The target was a DUF4228 domain-containing protein from flowering plants (Mesangiospermae), possibly just one domain of it. The site was a largely helical surface bordered by loops and strands, mixing hydrophobic and charged side chains. The binder was a 119-residue nanobody, numbered here sequentially along its chain. Every structure and binding effect below came from computational prediction, and none was measured.

Target sequence: MGGCISSRSSSTFNNIRVVHLNGYVEDFDYPFSVSQVTCNPNKYFLCTPAQLLSTCSMPLRADTQLQPGQVYFMLPYSTLQADVSQLDLVALARKLTAIAKTSRCKANFWLH

Starting nanobody: QVQLQESGGGLVQSGGSLRLSCAASRNIDDMLRMGWYRQAPGNQRELVASIGYLGDLDYVDSVKGRFTISRDIAENTVYLQMNSLNPEDTAVYYCKGTDIVGGSLVAYWGKGTQVTVSS

At the start, the nanobody's CDR1 and CDR2 loops lay against the target helix bearing L87, D88, A91, L92 and K95. CDR3 also met the target's D88 and L92, and extended to its L21, T79, D83 and V84. Each candidate was compared with the baseline, the best design up to that point.

D30->W + Y53->F, in CDR1 and CDR2, was computed to be strongly unfavorable. The binder's D30 had made a backbone hydrogen bond to target K95, while its Y53 rested on target A91 and K95 and hydrogen-bonded to the K95 backbone. The candidate had no reliable docked structure, and neither replacement could be blamed separately.

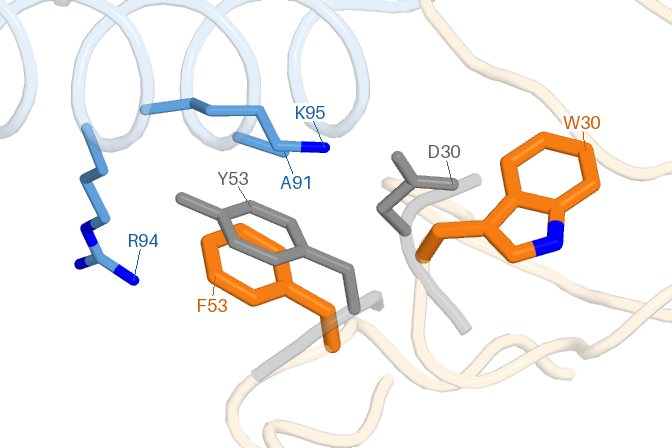
D30->W + Y53->F near target A91, R94 and K95, with old side chains in gray, new ones in orange and target residues in blue. These views use one predicted model apiece and draw its polar contacts as dashes; only those that persist from model to model count as bonds in the text.

R33->F + Y53->R, in the same two loops, made the nanobody far less likely to bind, by the model. Its R33 had leaned on target L87, and its Y53 on target A91 and K95. The complex could no longer be placed with confidence. An arginine near the target's positive R94 and K95 may have been repelled, but the pairing left the cause open.

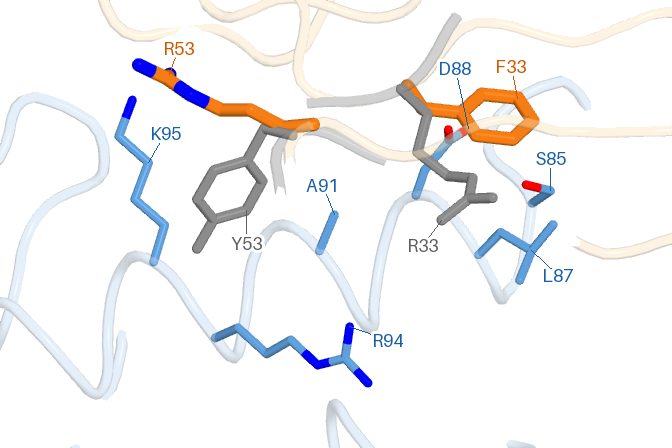
R33->F + Y53->R near target L87, D88, A91, R94 and K95.

S104->E, in CDR3, was computed to be favorable. The serine had only grazed target L21, P76 and S78. Glutamate formed a salt bridge with target K43, lay against P76 and hydrogen-bonded to S78, so its extra length and negative charge probably engaged partners that serine could not. This became the baseline.

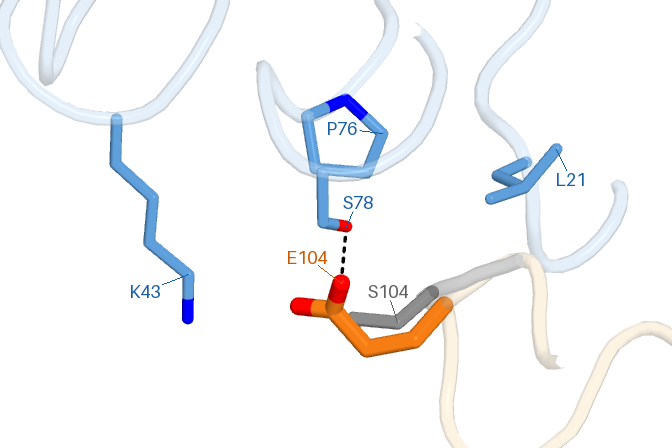
S104->E among target L21, K43, P76 and S78.

With R33->Y, predicted binding became much less likely. In the baseline, this CDR1 arginine lay against target L87 and A91, whereas tyrosine gave no dependable binding geometry. A broad, rigid ring may not have fitted where a flexible chain had.

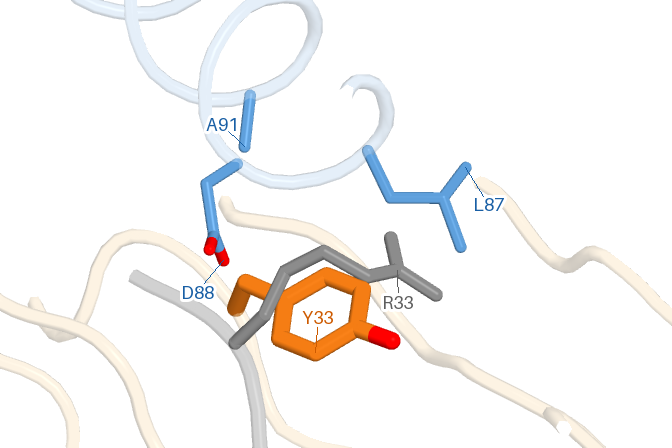
R33->Y beside target L87, D88 and A91.

R33->G was also computed to be strongly unfavorable. Glycine kept no lasting contact with the target. The binder's L47 moved against target L87, but its D30 lost the hydrogen bond to target K95 and its I100 left target L92. Removing the side chain apparently unsettled the wider interface.

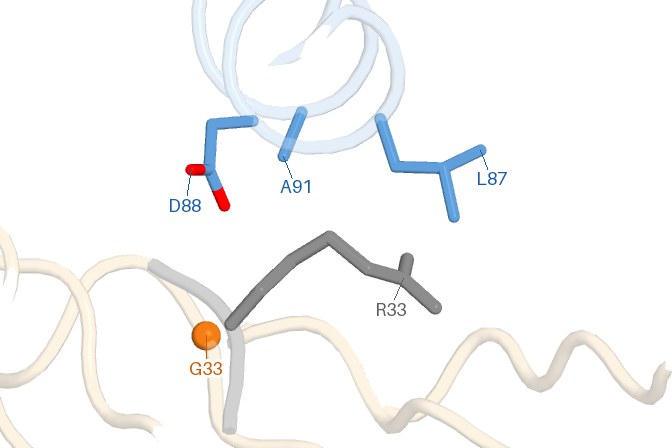
R33->G beside target L87, D88 and A91.

K96->Y, at the base of CDR3, left the modelled chance of binding about the same. Lysine had formed a salt bridge with target D88 and a hydrogen bond to the backbone of target D83, while tyrosine merely brushed S85 and D88 on that surface. The contacts did not explain why the loss cost so little. The baseline kept lysine.

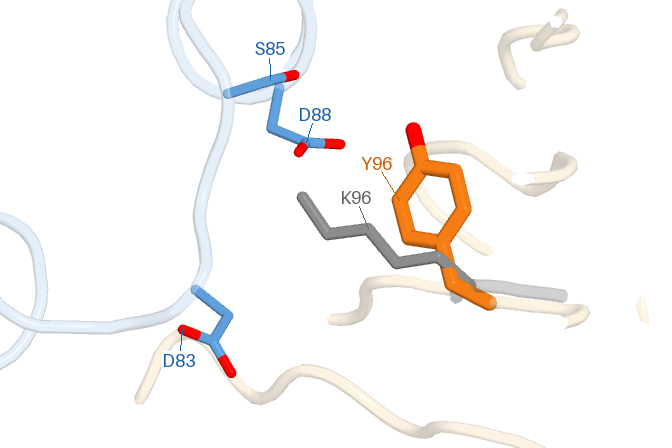
K96->Y near target D83, S85 and D88.

The R33->E candidate was far less likely to bind, by the model. Arginine's contacts with target L87 and A91 gave way to an uncertain complex. Reversing the charge put an acid near target D88, making repulsion a plausible cause.

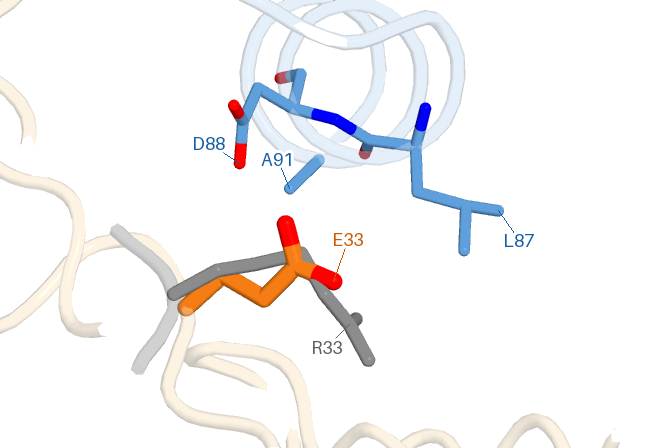
R33->E beside target L87, D88 and A91.

L54->D, in CDR2, raised the predicted likelihood of binding. Leucine had made no consistent target contact, but aspartate formed a salt bridge with target R94. Elsewhere, the binder's L105 gained a backbone hydrogen bond to target S78, and its I100 lost contact with target L92. The new charge pair was the likeliest source of the gain, and D54 joined E104 in the baseline.

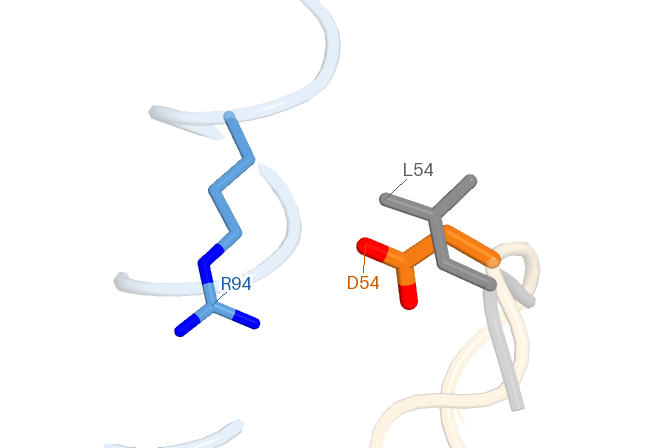
L54->D next to target R94.

D56->N, also in CDR2, was computed to be roughly neutral. Aspartate had shared a salt bridge with target R94, which the uncharged asparagine scarcely reached. The binder's D54 may have been enough to satisfy that arginine. D56 stayed.

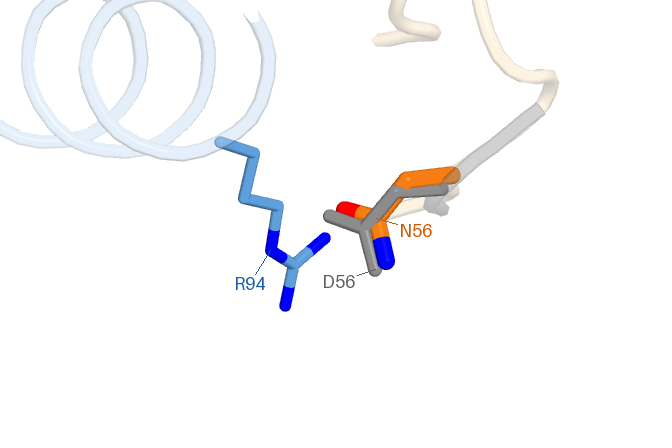
D56->N next to target R94.

For L105->F, in CDR3, the computed effect was strongly unfavorable. Leucine had nestled against target T79 and V84, with backbone hydrogen bonds to target S78 and Q81. Phenylalanine kept V84 and reached target D88, but lost T79 and those bonds. The larger ring probably pushed the loop out of position.

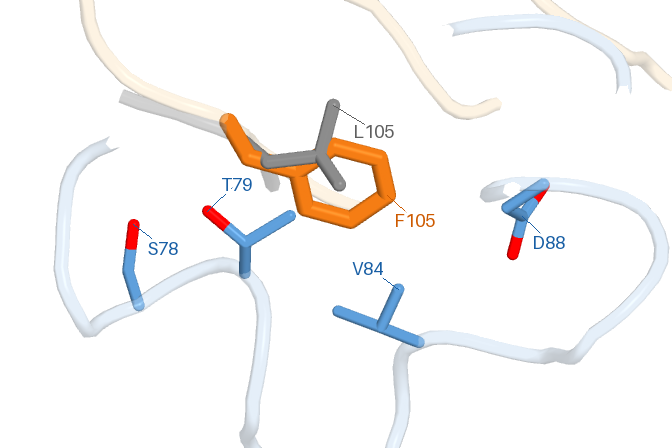
L105->F among target S78, T79, V84 and D88.

K96->L made binding less likely, by the model. Leucine gave up lysine's bonds to target D83 and D88 and found no stable partner. The binder's R33 picked up target S85 and D88, and its I100 regained target L92, but its L105 lost target S78, T79 and Q81. Since tyrosine had been tolerated here, this disturbance of CDR3 may have mattered more than the missing charge.

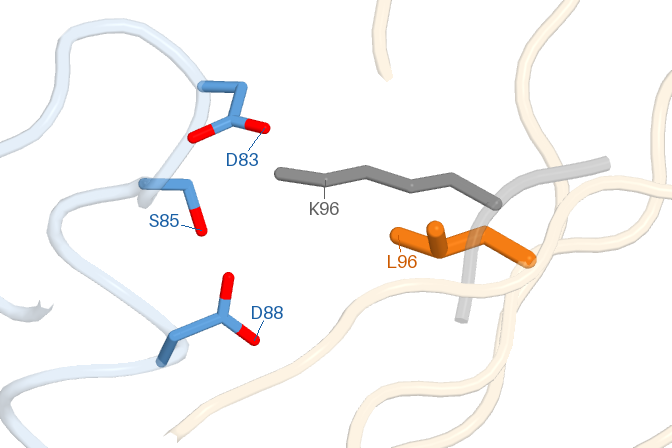
K96->L near target D83, S85 and D88.

Y53->F + G103->Y, in CDR2 and CDR3, produced little change in predicted binding. Phenylalanine lost the hydrogen bond to the target's K95 backbone but lay against target A91, R94 and K95. Where glycine had skimmed target L21 and P76, tyrosine pressed on target N22 and Y44 and hydrogen-bonded to N22. The binder's I100 also returned to target L92. Gains and losses may have cancelled, and neither replacement was kept.

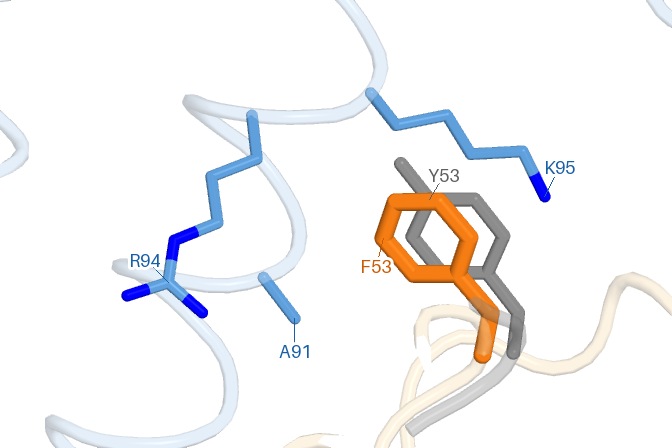
Y53->F beside target A91, R94 and K95.

K96->H was computed to be unfavorable. Histidine, shorter and usually uncharged, only glanced off target D83 and D88, where lysine had bonded. The binder's I100 recovered target L92, but its L105 lost the backbone hydrogen bond to target S78. That loss had also come with leucine at position 96, though not with tyrosine, again suggesting an effect on how CDR3 sat.

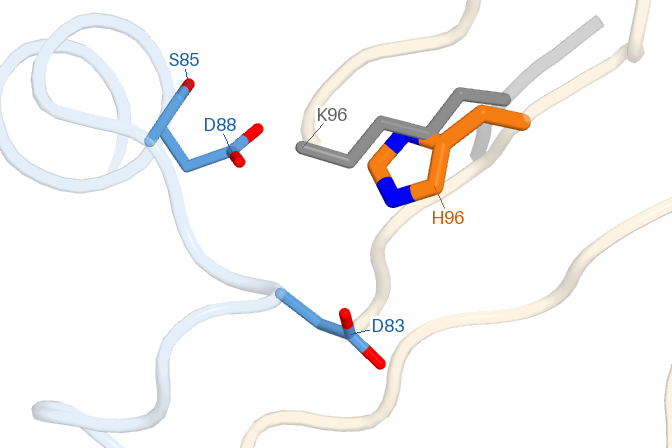
K96->H near target D83, S85 and D88.

Binding was far less likely with L32->F, by the model. This CDR1 leucine had sat on target D88, A91 and L92, and phenylalanine shifted along the helix to A91, L92 and K95. The binder's Y53 lost target A91 and its hydrogen bond to K95, and its D54 lost the salt bridge with target R94. The added bulk seemed to pry CDR2 away.

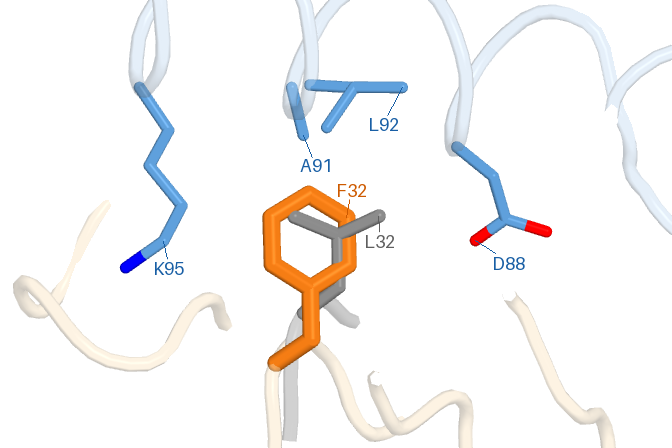
L32->F against target D88, A91, L92 and K95.

R33->N was computed to be about neutral. Asparagine traded arginine's contact with target L87 for a hydrogen bond to target D88. The binder's D56 settled against target R94, while its Y53 lost target A91 and its L105 lost the bond to target Q81. A compact hydrogen-bond donor could apparently stand in for arginine, though it was not adopted.

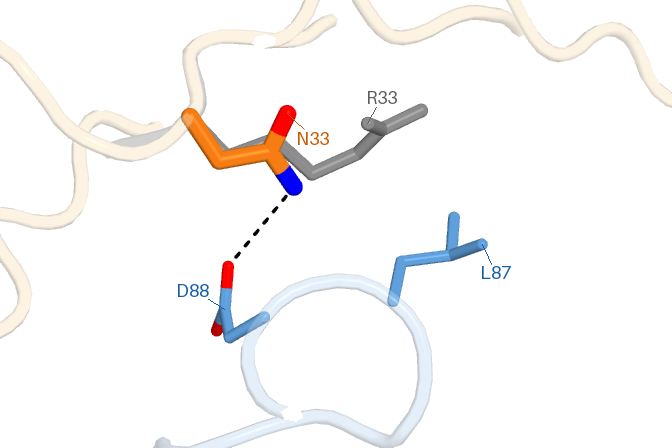
R33->N beside target L87 and D88.

V106->H, in CDR3, made no real difference to modelled binding. Valine and histidine alike had only marginal contact with target Q81, suggesting a position at the fringe of the interface. Valine remained.

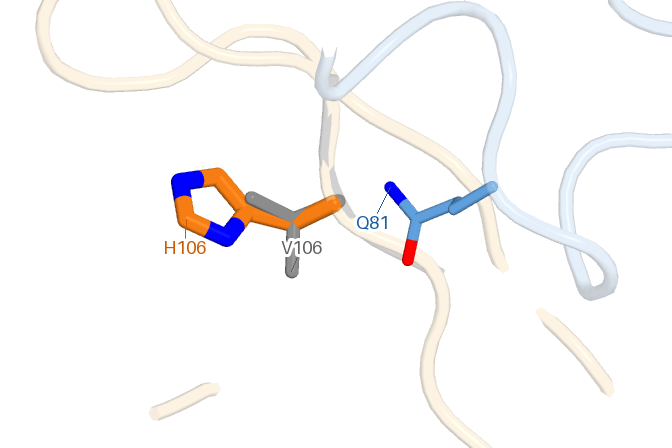
V106->H near target Q81.

Y53->N + L105->Y, in CDR2 and CDR3, sharply lowered the predicted likelihood of binding. The pair removed the ring lying on target A91 and K95 and enlarged the side chain on target T79 and V84. No trustworthy arrangement of the complex emerged. The earlier phenylalanine result made crowding at binder position 105 plausible, but either replacement could have contributed.

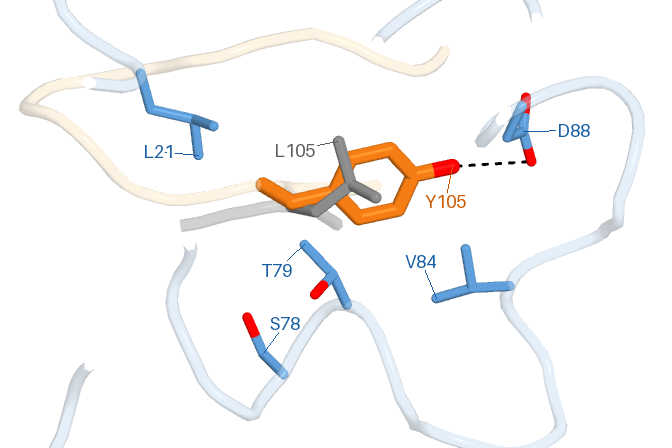
L105->Y among target L21, S78, T79, V84 and D88.

The R33->T candidate was about as likely to bind as the baseline, by the model. Like asparagine, threonine left target L87 and hydrogen-bonded to target D88. That bond may have offset losses elsewhere, as the binder's Y53 left target A91 and its L105 lost the backbone bonds to target S78 and Q81. Arginine was retained.

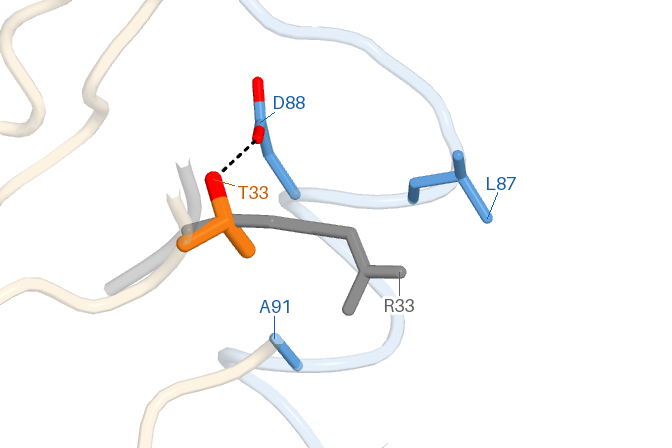
R33->T beside target L87, D88 and A91.

T98->V + G103->L, both in CDR3, was computed to be favorable. Valine stayed against target D88 without threonine's hydrogen bond. Leucine lay on target N22 and Y44, where glycine had offered only faint contact with target L21 and P76. The added nonpolar contact may have helped, but tyrosine had reached the same patch in a candidate with no net gain, and neither replacement was tested alone. Both entered the baseline.

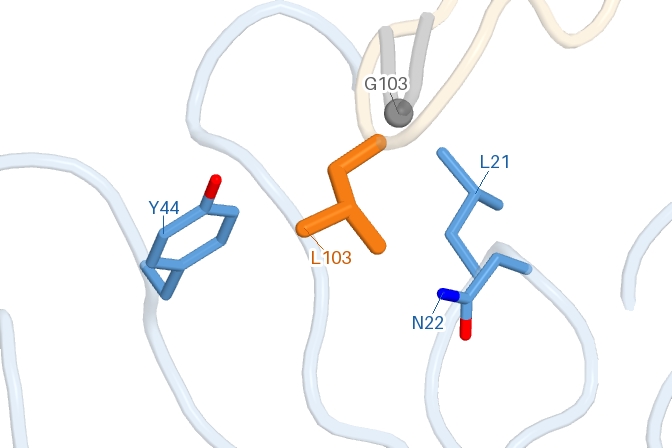
G103->L near target L21, N22 and Y44.

That candidate was the best overall, carrying L54->D + T98->V + G103->L + S104->E. It had a confidently predicted interface and was far more likely to bind than the starting nanobody, by the model.

Final nanobody: QVQLQESGGGLVQSGGSLRLSCAASRNIDDMLRMGWYRQAPGNQRELVASIGYDGDLDYVDSVKGRFTISRDIAENTVYLQMNSLNPEDTAVYYCKGVDIVGLELVAYWGKGTQVTVSS

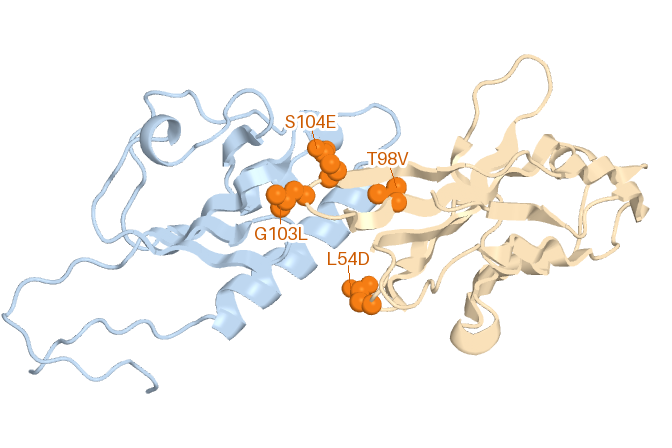
The whole final complex, with the target in pale blue, the binder in pale orange and side chains that differ from the start as orange spheres.

Taken together, the predictions favored moderately sized hydrophobic side chains at the core of the interface. The binder's L32 suited target A91 and L92, and its L105 suited target V84 while making backbone bonds to target S78 and Q81. Phenylalanine at either position was strongly disfavored. Binder position 53 had an aromatic ring on target A91 and K95 in every design that held up, although it was never changed alone. Binder I100, never varied, covered target L21 and L92, and V98 with L103 was favored as a pair, lying on target D88 and on target N22 and Y44, respectively.

Around that core, the predictions favored acids at binder position 54, facing target R94, and at 104, beside target S78. The salt bridge from E104 to target K43 did not appear in the final model, making it the less certain part of that gain. Binder positions 56 and 106 each tolerated the one replacement tried.

Near the target's acidic D83 and D88, the model favored keeping lysine at binder position 96, where tyrosine was tolerated but leucine and histidine were not. At binder position 33 it accepted arginine or a small donor such as asparagine or threonine, and pointed away from an aromatic ring, glycine or a negative charge.